The target was a predicted SnoaL-like aldol condensation-catalyzing enzyme from Actinomadura madurae, and the sequence used may be only one domain of it.

Target sequence: MSAEIKNFVQRALAELIQTGDVDAFGKYLSDDFVHRRPDSTRNRVEWLAALRYALGPLAGMRVEILHVLADGDRVVMHSRRGLPGGPEIVVVDVLRVQDGLVAEVWEIIEPVAQAAAHLEWWETAGR

The binder was a 63-residue, three-helix minibinder.

Starting sequence of the binder: MSIFEKYFKEIAKLYKKEKGNSEAAIIFLEFLRGFFADGDEKAVEKAFKKAKKKLKKLAKKKQ

Modelled complex:
Amino acid sequence: MSAEIKNFVQRALAELIQTGDVDAFGKYLSDDFVHRRPDSTRNRVEWLAALRYALGPLAGMRVEILHVLADGDRVVMHSRRGLPGGPEIVVVDVLRVQDGLVAEVWEIIEPVAQAAAHLEWWETAGR
Amino acid sequence: MSIFEKYFKEIAKLYKKEKGNSEAAIIFLEFLRGFFADGDEKAVEKAFKKAKKKLKKLAKKKQ
């Protein structure tokens, strides 16, 4: 059961990245799907529209899965990604799977390089 | 050849001059956040113009 939903989530992401087929990816999402970031929320229609604009430019994004964990109906996917021509980022996605579909995703994105002001606050020596 | 691909390449070009700079990385990610906002061409253009301005300003500061 836990292995099945972990494999399902990984397959959904891999197919999207490999094919760029947003309509096919939409079939993995429930009708009431919601995508959340700390400062924004998008429904299914809004999220798929955003993906259509993004996937061309993000073609060739490198994705390294670091951890995939599951508990009940939730999957946590921890990855490191290389944006084409851009920064390296760490992404944590918390997905809720309901009735064989992804119903909800919370996404946290952190650049590997951090803002100087943030590092200054946390570091004790040379910045 | 799309407008979206053009904007992304321009931001990436400006970012390349600042590679390793955390402020530049955050600006790039802010651009992407606006890029994903609602799939509206106007929203993407606004995010692009904002990110371009910030990256050029950052490049002028030159340490």
């Amino acid at each position: 059961m836990s292995a099945e939903i972990k494999n399902f989530v990984q397959r959904a992401l891999a197919e999207l990245i490999q094919t760029g087929d947003v309509d096919a990816f939409g079939k993995y999402l429930s009708d009431d799907f919601v995508h959340r970031r700390p400062d924004s929320t998008r429904n299914r229609v809004e999220w798929l529209a955003a993906l259509r604009y993004a996937l061309g430019p993000l073609a060739g994004m490198r994705v390294e899965i670091l951890h995939v964990l599951a508990d009940g109906d939730r999957v946590v996917m921890h990855s490191r990604r290389g944006l084409p021509g851009g920064p390296e980022i760490v992404v944590v996605d918390v997905l809720r799977v309901q009735d064989g579909l992804v119903a909800e995703v919370w996404e946290i994105i952190e650049p590997v390089a951090q803002a100087a002001a943030h590092l200054e606050w946390w570091e004790t020596a040379g910045r | 050849m799309s407008i979206f691909e053009k904007y992304f390449k321009e931001i990436a070009k400006l970012y390349k001059k600042e590679k390793g700079n955390s402020e530049a990385a955050i600006i790039f990610l802010e651009f992407l956040r606006g890029f994903f906002a609602d799939g509206d061409e106007k929203a993407v253009e606004k995010a692009f113009k904002k990110a371009k301005k910030k990256l050029k300003k950052l490049a002028k500061k030159k340490q």

All structures and outcomes described here were computed, not measured, so every effect on binding is a prediction. Each design was compared with the working design, the best found up to that point, and its mutations were carried forward only if it ranked higher.

The site on the target combined a helical stretch (Glu46 to Leu58, including Tyr53, Ala54 and Pro57), strand residues (Arg37, Arg42, Leu83, Gly86, Pro87, Ile89, Ile109 and Pro111) and loop residues (Pro84, Gly85 and Ala113 to Ala115). Much of it was apolar, with arginines at one edge. In the starting model, binder helix 1 placed Phe4 on target Tyr53, Phe8 on Pro57 and Leu58, and Tyr15 on Gly86 and Pro87. Helix 2 supplied Phe28, Leu29, Phe35 and Phe36, and the loop after it brought Gly39 to Tyr53.

The first design carried Ala12→Gln/Ala25→Val/Leu29→Ala, and it was inferior by the score. All three positions lie on the helix faces turned toward the target. Ala12 had rested on Gly85, Ala25 on Pro87, and Leu29 on Ile89, Ile109 and Pro111; none of the replacements was placed reliably. Trimming Leu29 probably gave up apolar contact, but the three effects cannot be separated.

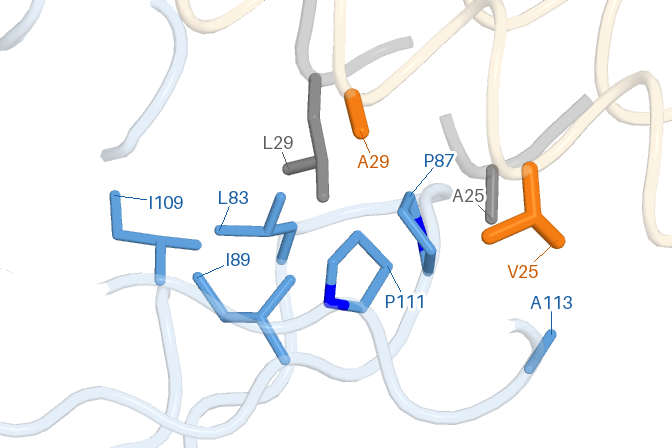
Leu29→Ala and Ala25→Val (old side chains gray, new ones orange) near target residues Pro87, Ile89, Ile109 and Pro111 (blue). Dashes in these pictures mark polar contacts in a single prediction; the description keeps to bonds found in a majority of the models.

The next design carried a single helix 2 mutation, Phe28→Val, and it underperformed in silico. The Phe28 ring had covered target residues Leu83, Gly86 and Pro87, whereas the position of Val28 was uncertain. Because this mutation stood alone, the loss can be assigned to it, and the likely reason is that valine is smaller and has no aromatic ring to lay over this apolar patch.

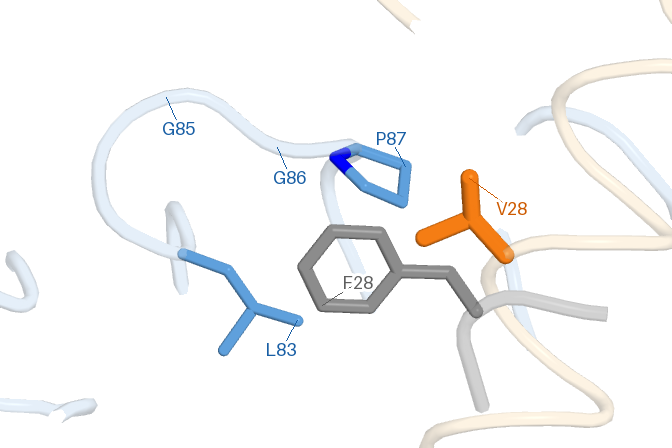
Phe28→Val beside target residues Leu83, Gly85, Gly86 and Pro87.

Leu29→Val/Phe35→Ala/Ala37→Ser came next, all in helix 2, and the calculation ranked this design about level with the working one, which was kept. Val29 retained only Pro111 of the three residues Leu29 had touched. Ala35 lost the Phe35 contacts with Tyr53, Ala54 and Pro57, while the backbone of residue 37 still hydrogen-bonded to target Arg42. A salt bridge from binder Arg33 to target Asp39 and the Gly39 backbone bond to Tyr53 also disappeared. The contacts do not explain why so many losses cost so little.

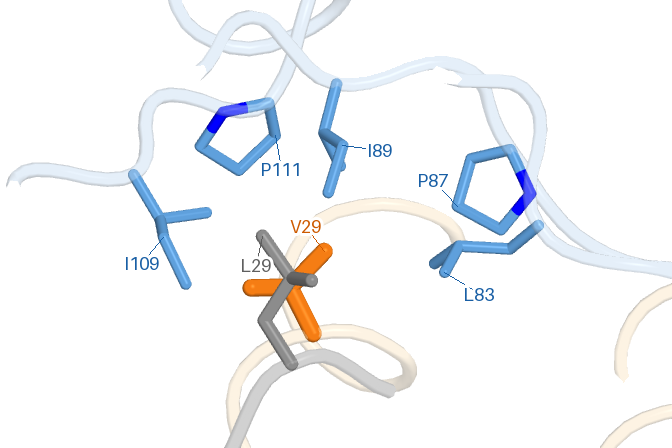
Leu29→Val near target residues Pro87, Ile89, Ile109 and Pro111.

The following design paired Phe8→Ile in helix 1 with Phe28→Leu in helix 2, and it was disfavored by the calculation. Phe8 had packed against Pro57 and Leu58, and Phe28 against Leu83, Gly86 and Pro87; neither new side chain was confidently positioned. Both mutations swapped an aromatic ring for a smaller aliphatic group, which may have reduced coverage of these surfaces, though their shares are unknown.

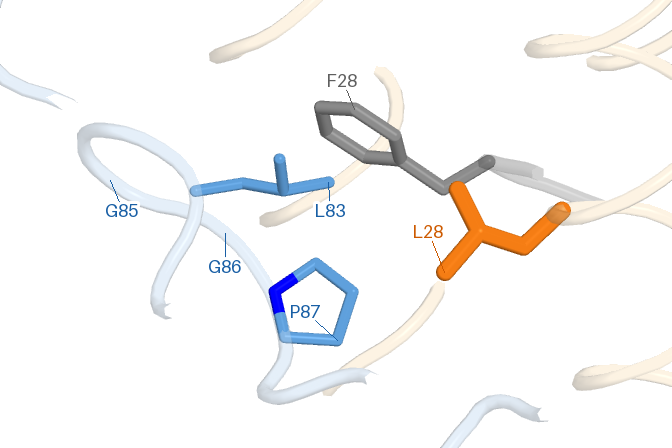
Phe28→Leu beside target residues Leu83, Gly86 and Pro87.

Phe28→Val/Leu29→Ile, at neighboring positions in helix 2, was then tested and was expected to reduce affinity. Val28 again left the Leu83, Gly86 and Pro87 surface without a dependable partner, and Ile29 had no reliable placement against Ile89, Ile109 and Pro111. Since Phe28→Val had been unfavorable alone, it probably contributed here; the effect of Ile29 remains unresolved.

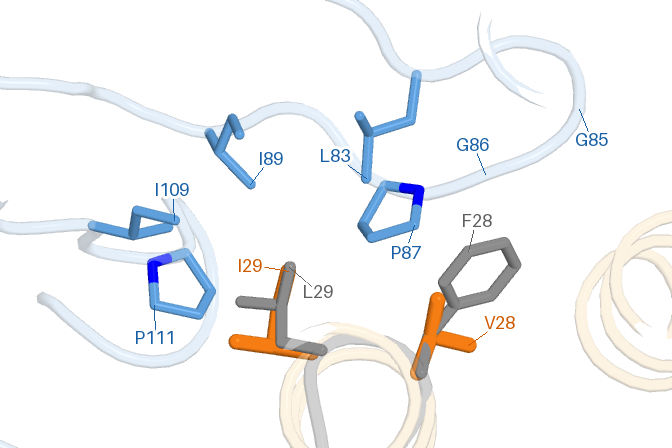
Leu29→Ile and Phe28→Val near target residues Leu83, Pro87, Ile89 and Pro111.

Glu5→Asp, a single mutation near the start of helix 1, left the predicted ranking essentially unchanged, so the working design stayed as it was. Glu5 had only grazed target Pro57, and Asp5 could not be placed with confidence. The result suggests that shortening this acidic side chain mattered little where contact was already slight.

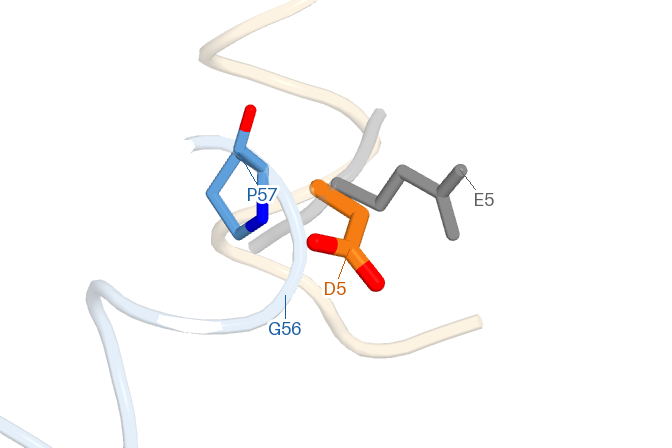
Glu5→Asp near target residues Gly56 and Pro57.

Phe4→Ser/Gly39→Leu/Asp40→Ile changed helix 1 and the loop after helix 2, and the design was inferior by the score. All three residues had met target Tyr53: Phe4 by packing, Gly39 through a backbone hydrogen bond, and Asp40 only lightly. No replacement had a trustworthy position. Small, polar serine is a poor substitute for a ring against tyrosine, which may account for part of the loss.

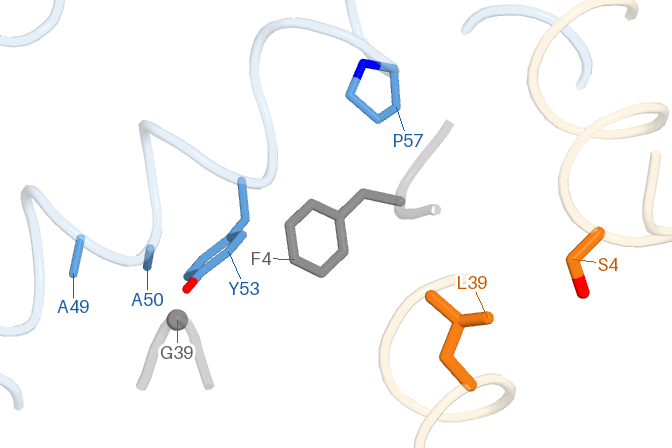
Gly39→Leu and Phe4→Ser, with the variant laid onto the earlier design's pose, near target residues Ala49, Ala50, Tyr53 and Pro57.

Phe8→Trp/Phe36→Met altered one residue in each of the first two helices, and this design outperformed the working design in silico by a large margin. Both mutations were carried forward. Trp8 kept the contacts with Pro57 and Leu58 and added a side-chain hydrogen bond to the backbone of target Pro84. Met36 stayed against Ala50 and Ala54 and reached Trp47, although the backbone bond from residue 36 to Arg42 was lost. Tryptophan's combination of a broad aromatic surface and a polar group plausibly suited its site, but the gain belongs to the pair.

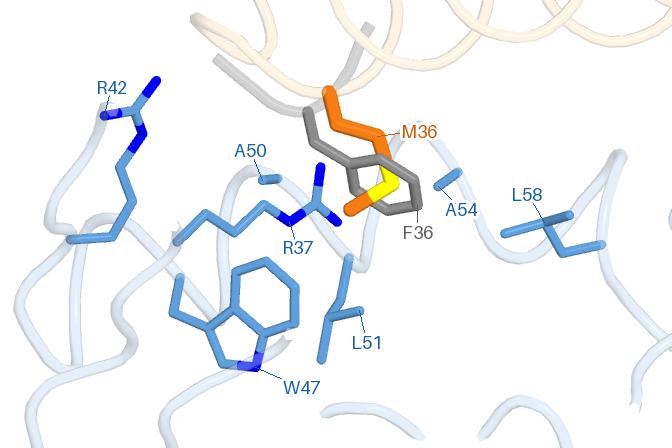
Phe36→Met near target residues Arg42, Trp47, Ala50 and Ala54.

Ala25→Met/Phe28→Tyr/Leu32→Ile, all in helix 2, gave a design that was strongly disfavored by the calculation. Ala25 had touched Pro87, Phe28 had covered Leu83, Gly86 and Pro87, and Leu32 had packed on Leu83; none of the new side chains was modeled with confidence. Tyr28 retained a ring but brought a hydroxyl to a largely apolar patch, one possible cost among three mutations.

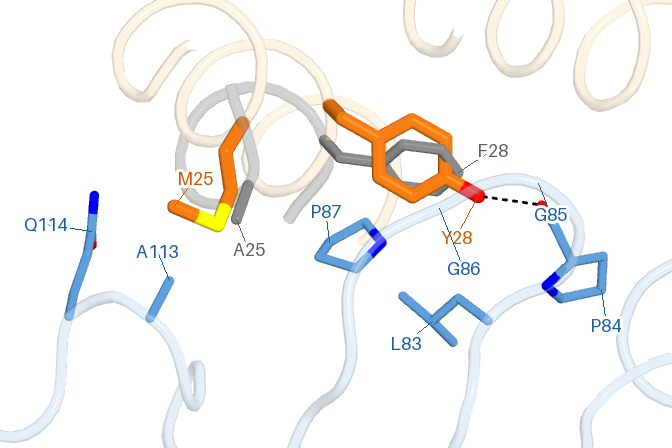
Phe28→Tyr and Ala25→Met near target residues Leu83, Gly86, Pro87 and Ala113.

Tyr15→Met in helix 1 and Phe35→Met in helix 2 were combined next, and the design was expected to reduce affinity. Met15 made only marginal contact with Gly85 and Pro87, where Tyr15 had packed on Gly86 and Pro87. Met35 kept Pro57 but lost Tyr53 and Ala54, and Glu5 no longer met Gly56. Losing two aromatic rings probably weakened the packing, without showing which loss mattered more.

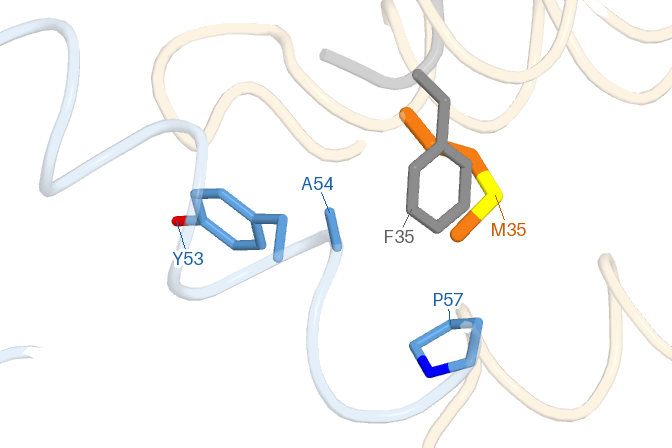
Phe35→Met near target residues Tyr53, Ala54 and Pro57.

Gly39→Ile, alone in the loop after helix 2, underperformed in silico. Yet Ile39 packed on target Ala49, Ala50 and Tyr53 and preserved the backbone hydrogen bond to Tyr53 that Gly39 had made. The contacts therefore do not explain the result; more of them did not bring a better prediction.

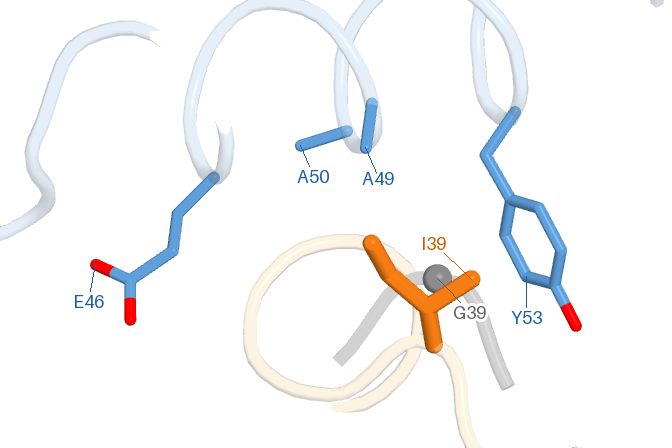
Gly39→Ile near target residues Glu46, Ala49, Ala50 and Tyr53.

Glu5→Val/Ala25→Met/Asp40→Arg spanned helix 1, helix 2 and the loop, and the design was inferior by the score. Val5 held the contacts with Gly56 and Pro57, and Arg40, like Asp40, only skimmed Tyr53. Met25 extended from Pro87 to Pro111 and Ala113. Meanwhile, Ser22 lost Ala113, Leu29 lost Ile89 and Met36 lost Ala50. The longer Met25 may have displaced its neighbors, but the combination leaves this uncertain.

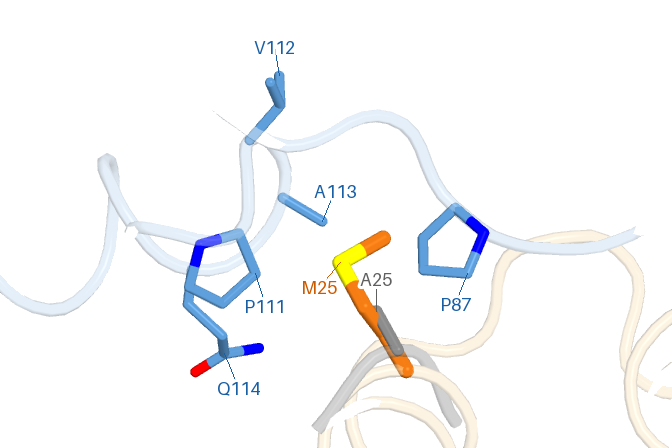
Ala25→Met near target residues Pro87, Pro111, Ala113 and Gln114.

Leu29→Val, a single mutation in helix 2, was favored by the calculation and joined the working design. Val29 kept Pro111 but gave up Ile89, while the side chain of binder Arg33 gained a hydrogen bond to the backbone of target Ile109. That polar contact may have offset the smaller apolar one. The same mutation had appeared earlier in a group that merely matched its parent, so its benefit may depend on the surrounding sequence.

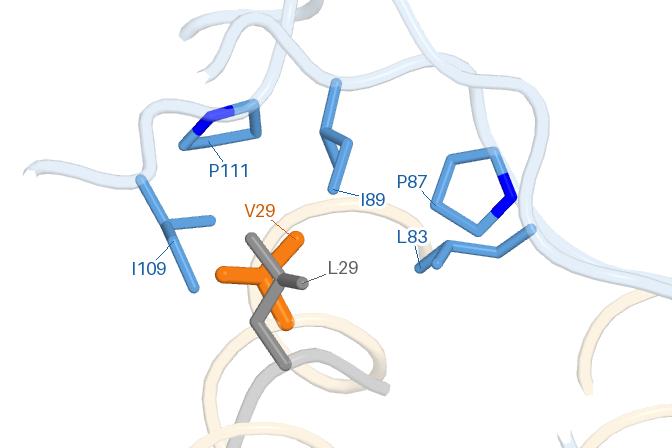
Leu29→Val near target residues Ile89, Ile109 and Pro111.

Glu5→Ser/Tyr15→Ile, both in helix 1, produced a design that ranked far below the working one in silico. Glu5 had lain against Gly56 and Pro57, and Tyr15 against Gly86 and Pro87, but neither replacement was placed dependably. Loss of the Tyr15 ring from the glycine-proline surface is a plausible contributor, though Ser5 was changed at the same time.

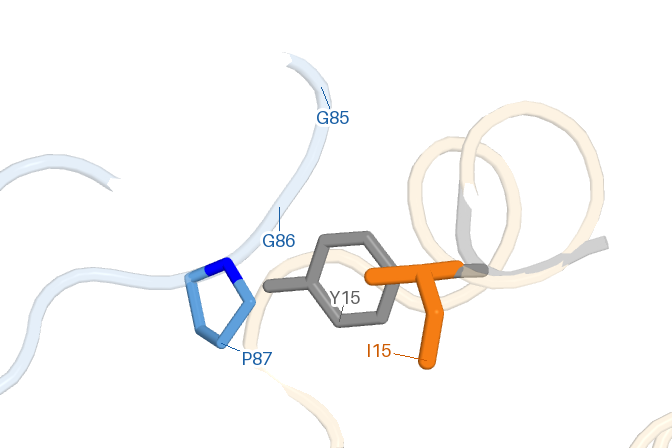
Tyr15→Ile, with the variant laid onto the earlier design's pose, near target residues Gly85, Gly86 and Pro87.

Leu32→Tyr/Ala37→Ser/Asp38→Ala, in the second half of helix 2, was expected to enhance affinity, and all three mutations were retained. Leu32 had touched Leu83 and Ile109; Tyr32 also reached Leu58 and Ile89. Ser37 exchanged a backbone bond to target Arg42 for a side-chain hydrogen bond to target Arg37, to which the backbone of binder Arg33 also bonded. Ala38 gave up a salt bridge with Arg42. The wider aromatic contact of Tyr32 may have outweighed that loss, but the mutations were not tested separately.

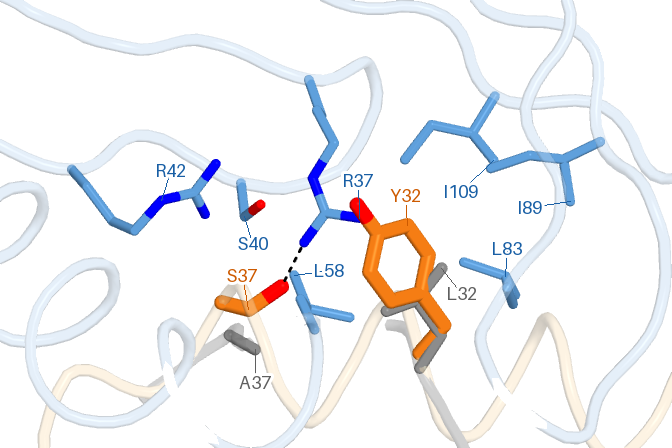
Leu32→Tyr and Ala37→Ser near target residues Arg37, Leu58, Leu83, Ile89 and Ile109.

Ser22→Pro at the start of helix 2 was joined with Val44→Leu in helix 3, and the design was disfavored by the calculation. Pro22 packed on Ala113 and Gln114, which Ser22 had only brushed, whereas Leu44 lost the steady contact Val44 had made with Tyr53. That lost contact may have contributed, but the pairing prevents a firm assignment.

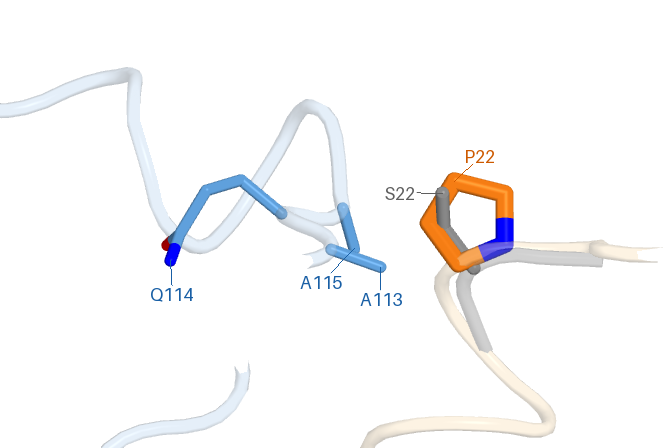
Ser22→Pro near target residues Ala113, Gln114 and Ala115.

Phe4→Arg/Phe28→Pro/Asp40→Leu touched helix 1, helix 2 and the loop, and the design was inferior by the score by a wide margin. Phe4 had packed on Tyr53, Phe28 on Leu83, Gly86 and Pro87, and Asp40 had barely met Tyr53; none of the substitutes had a reliable pose. Proline within a helix tends to disrupt it, which probably added to the loss of the Phe28 ring, though the other changes may also have mattered.

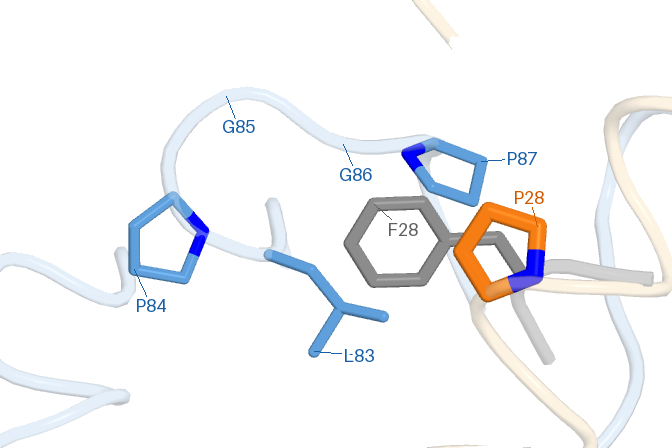
Phe28→Pro near target residues Leu83, Gly85, Gly86 and Pro87.

The best design overall was therefore the one that introduced Tyr32, Ser37 and Ala38 on top of Trp8, Met36 and Val29. It ranked far above the starting design in silico.

Final sequence of the binder: MSIFEKYWKEIAKLYKKEKGNSEAAIIFVEFYRGFMSAGDEKAVEKAFKKAKKKLKKLAKKKQ

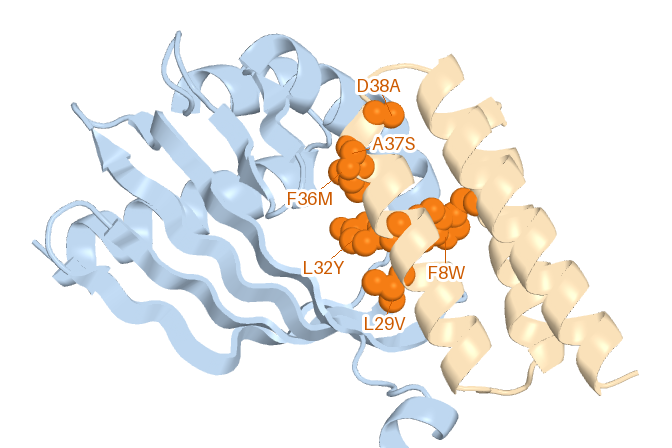
The whole final complex, with the target pale blue, the binder pale orange and the side chains that differ from the start shown as orange spheres.

Taken together, the predictions favor a binder that lays aromatic and compact apolar side chains over this target's glycine, proline and isoleucine surfaces. Position 28 gave the clearest lesson: phenylalanine suited Leu83, Gly86 and Pro87, valine alone was worse, and every design with leucine, tyrosine or proline there also fell behind. Tryptophan at position 8, facing Pro57, Leu58, Leu83 and the Pro84 backbone, and methionine at 36, against Trp47 and Ala54, were favored as a pair. Tyrosine at 32 came with a gain, but alongside two other mutations.

Valine at 29 was favored alone in the later background, with Arg33 bonding to the Ile109 backbone. Phe4 on Tyr53 and Tyr15 on Gly86 and Pro87 appear worth keeping, since every design that replaced either one ranked lower, always with other changes present. Phe35 is less certain: alanine there accompanied an unchanged ranking, methionine a worse one. At position 25, small alanine is the cautious choice, because valine and methionine appeared only in losing combinations. Glycine is preferred at 39, where isoleucine alone was unfavorable despite added contacts. Near target Arg37, a small polar side chain such as Ser37 was compatible with a gain. What the predictions advise against is removing the Phe28 ring, placing proline in the middle of helix 2, and treating extra contact as proof of better binding.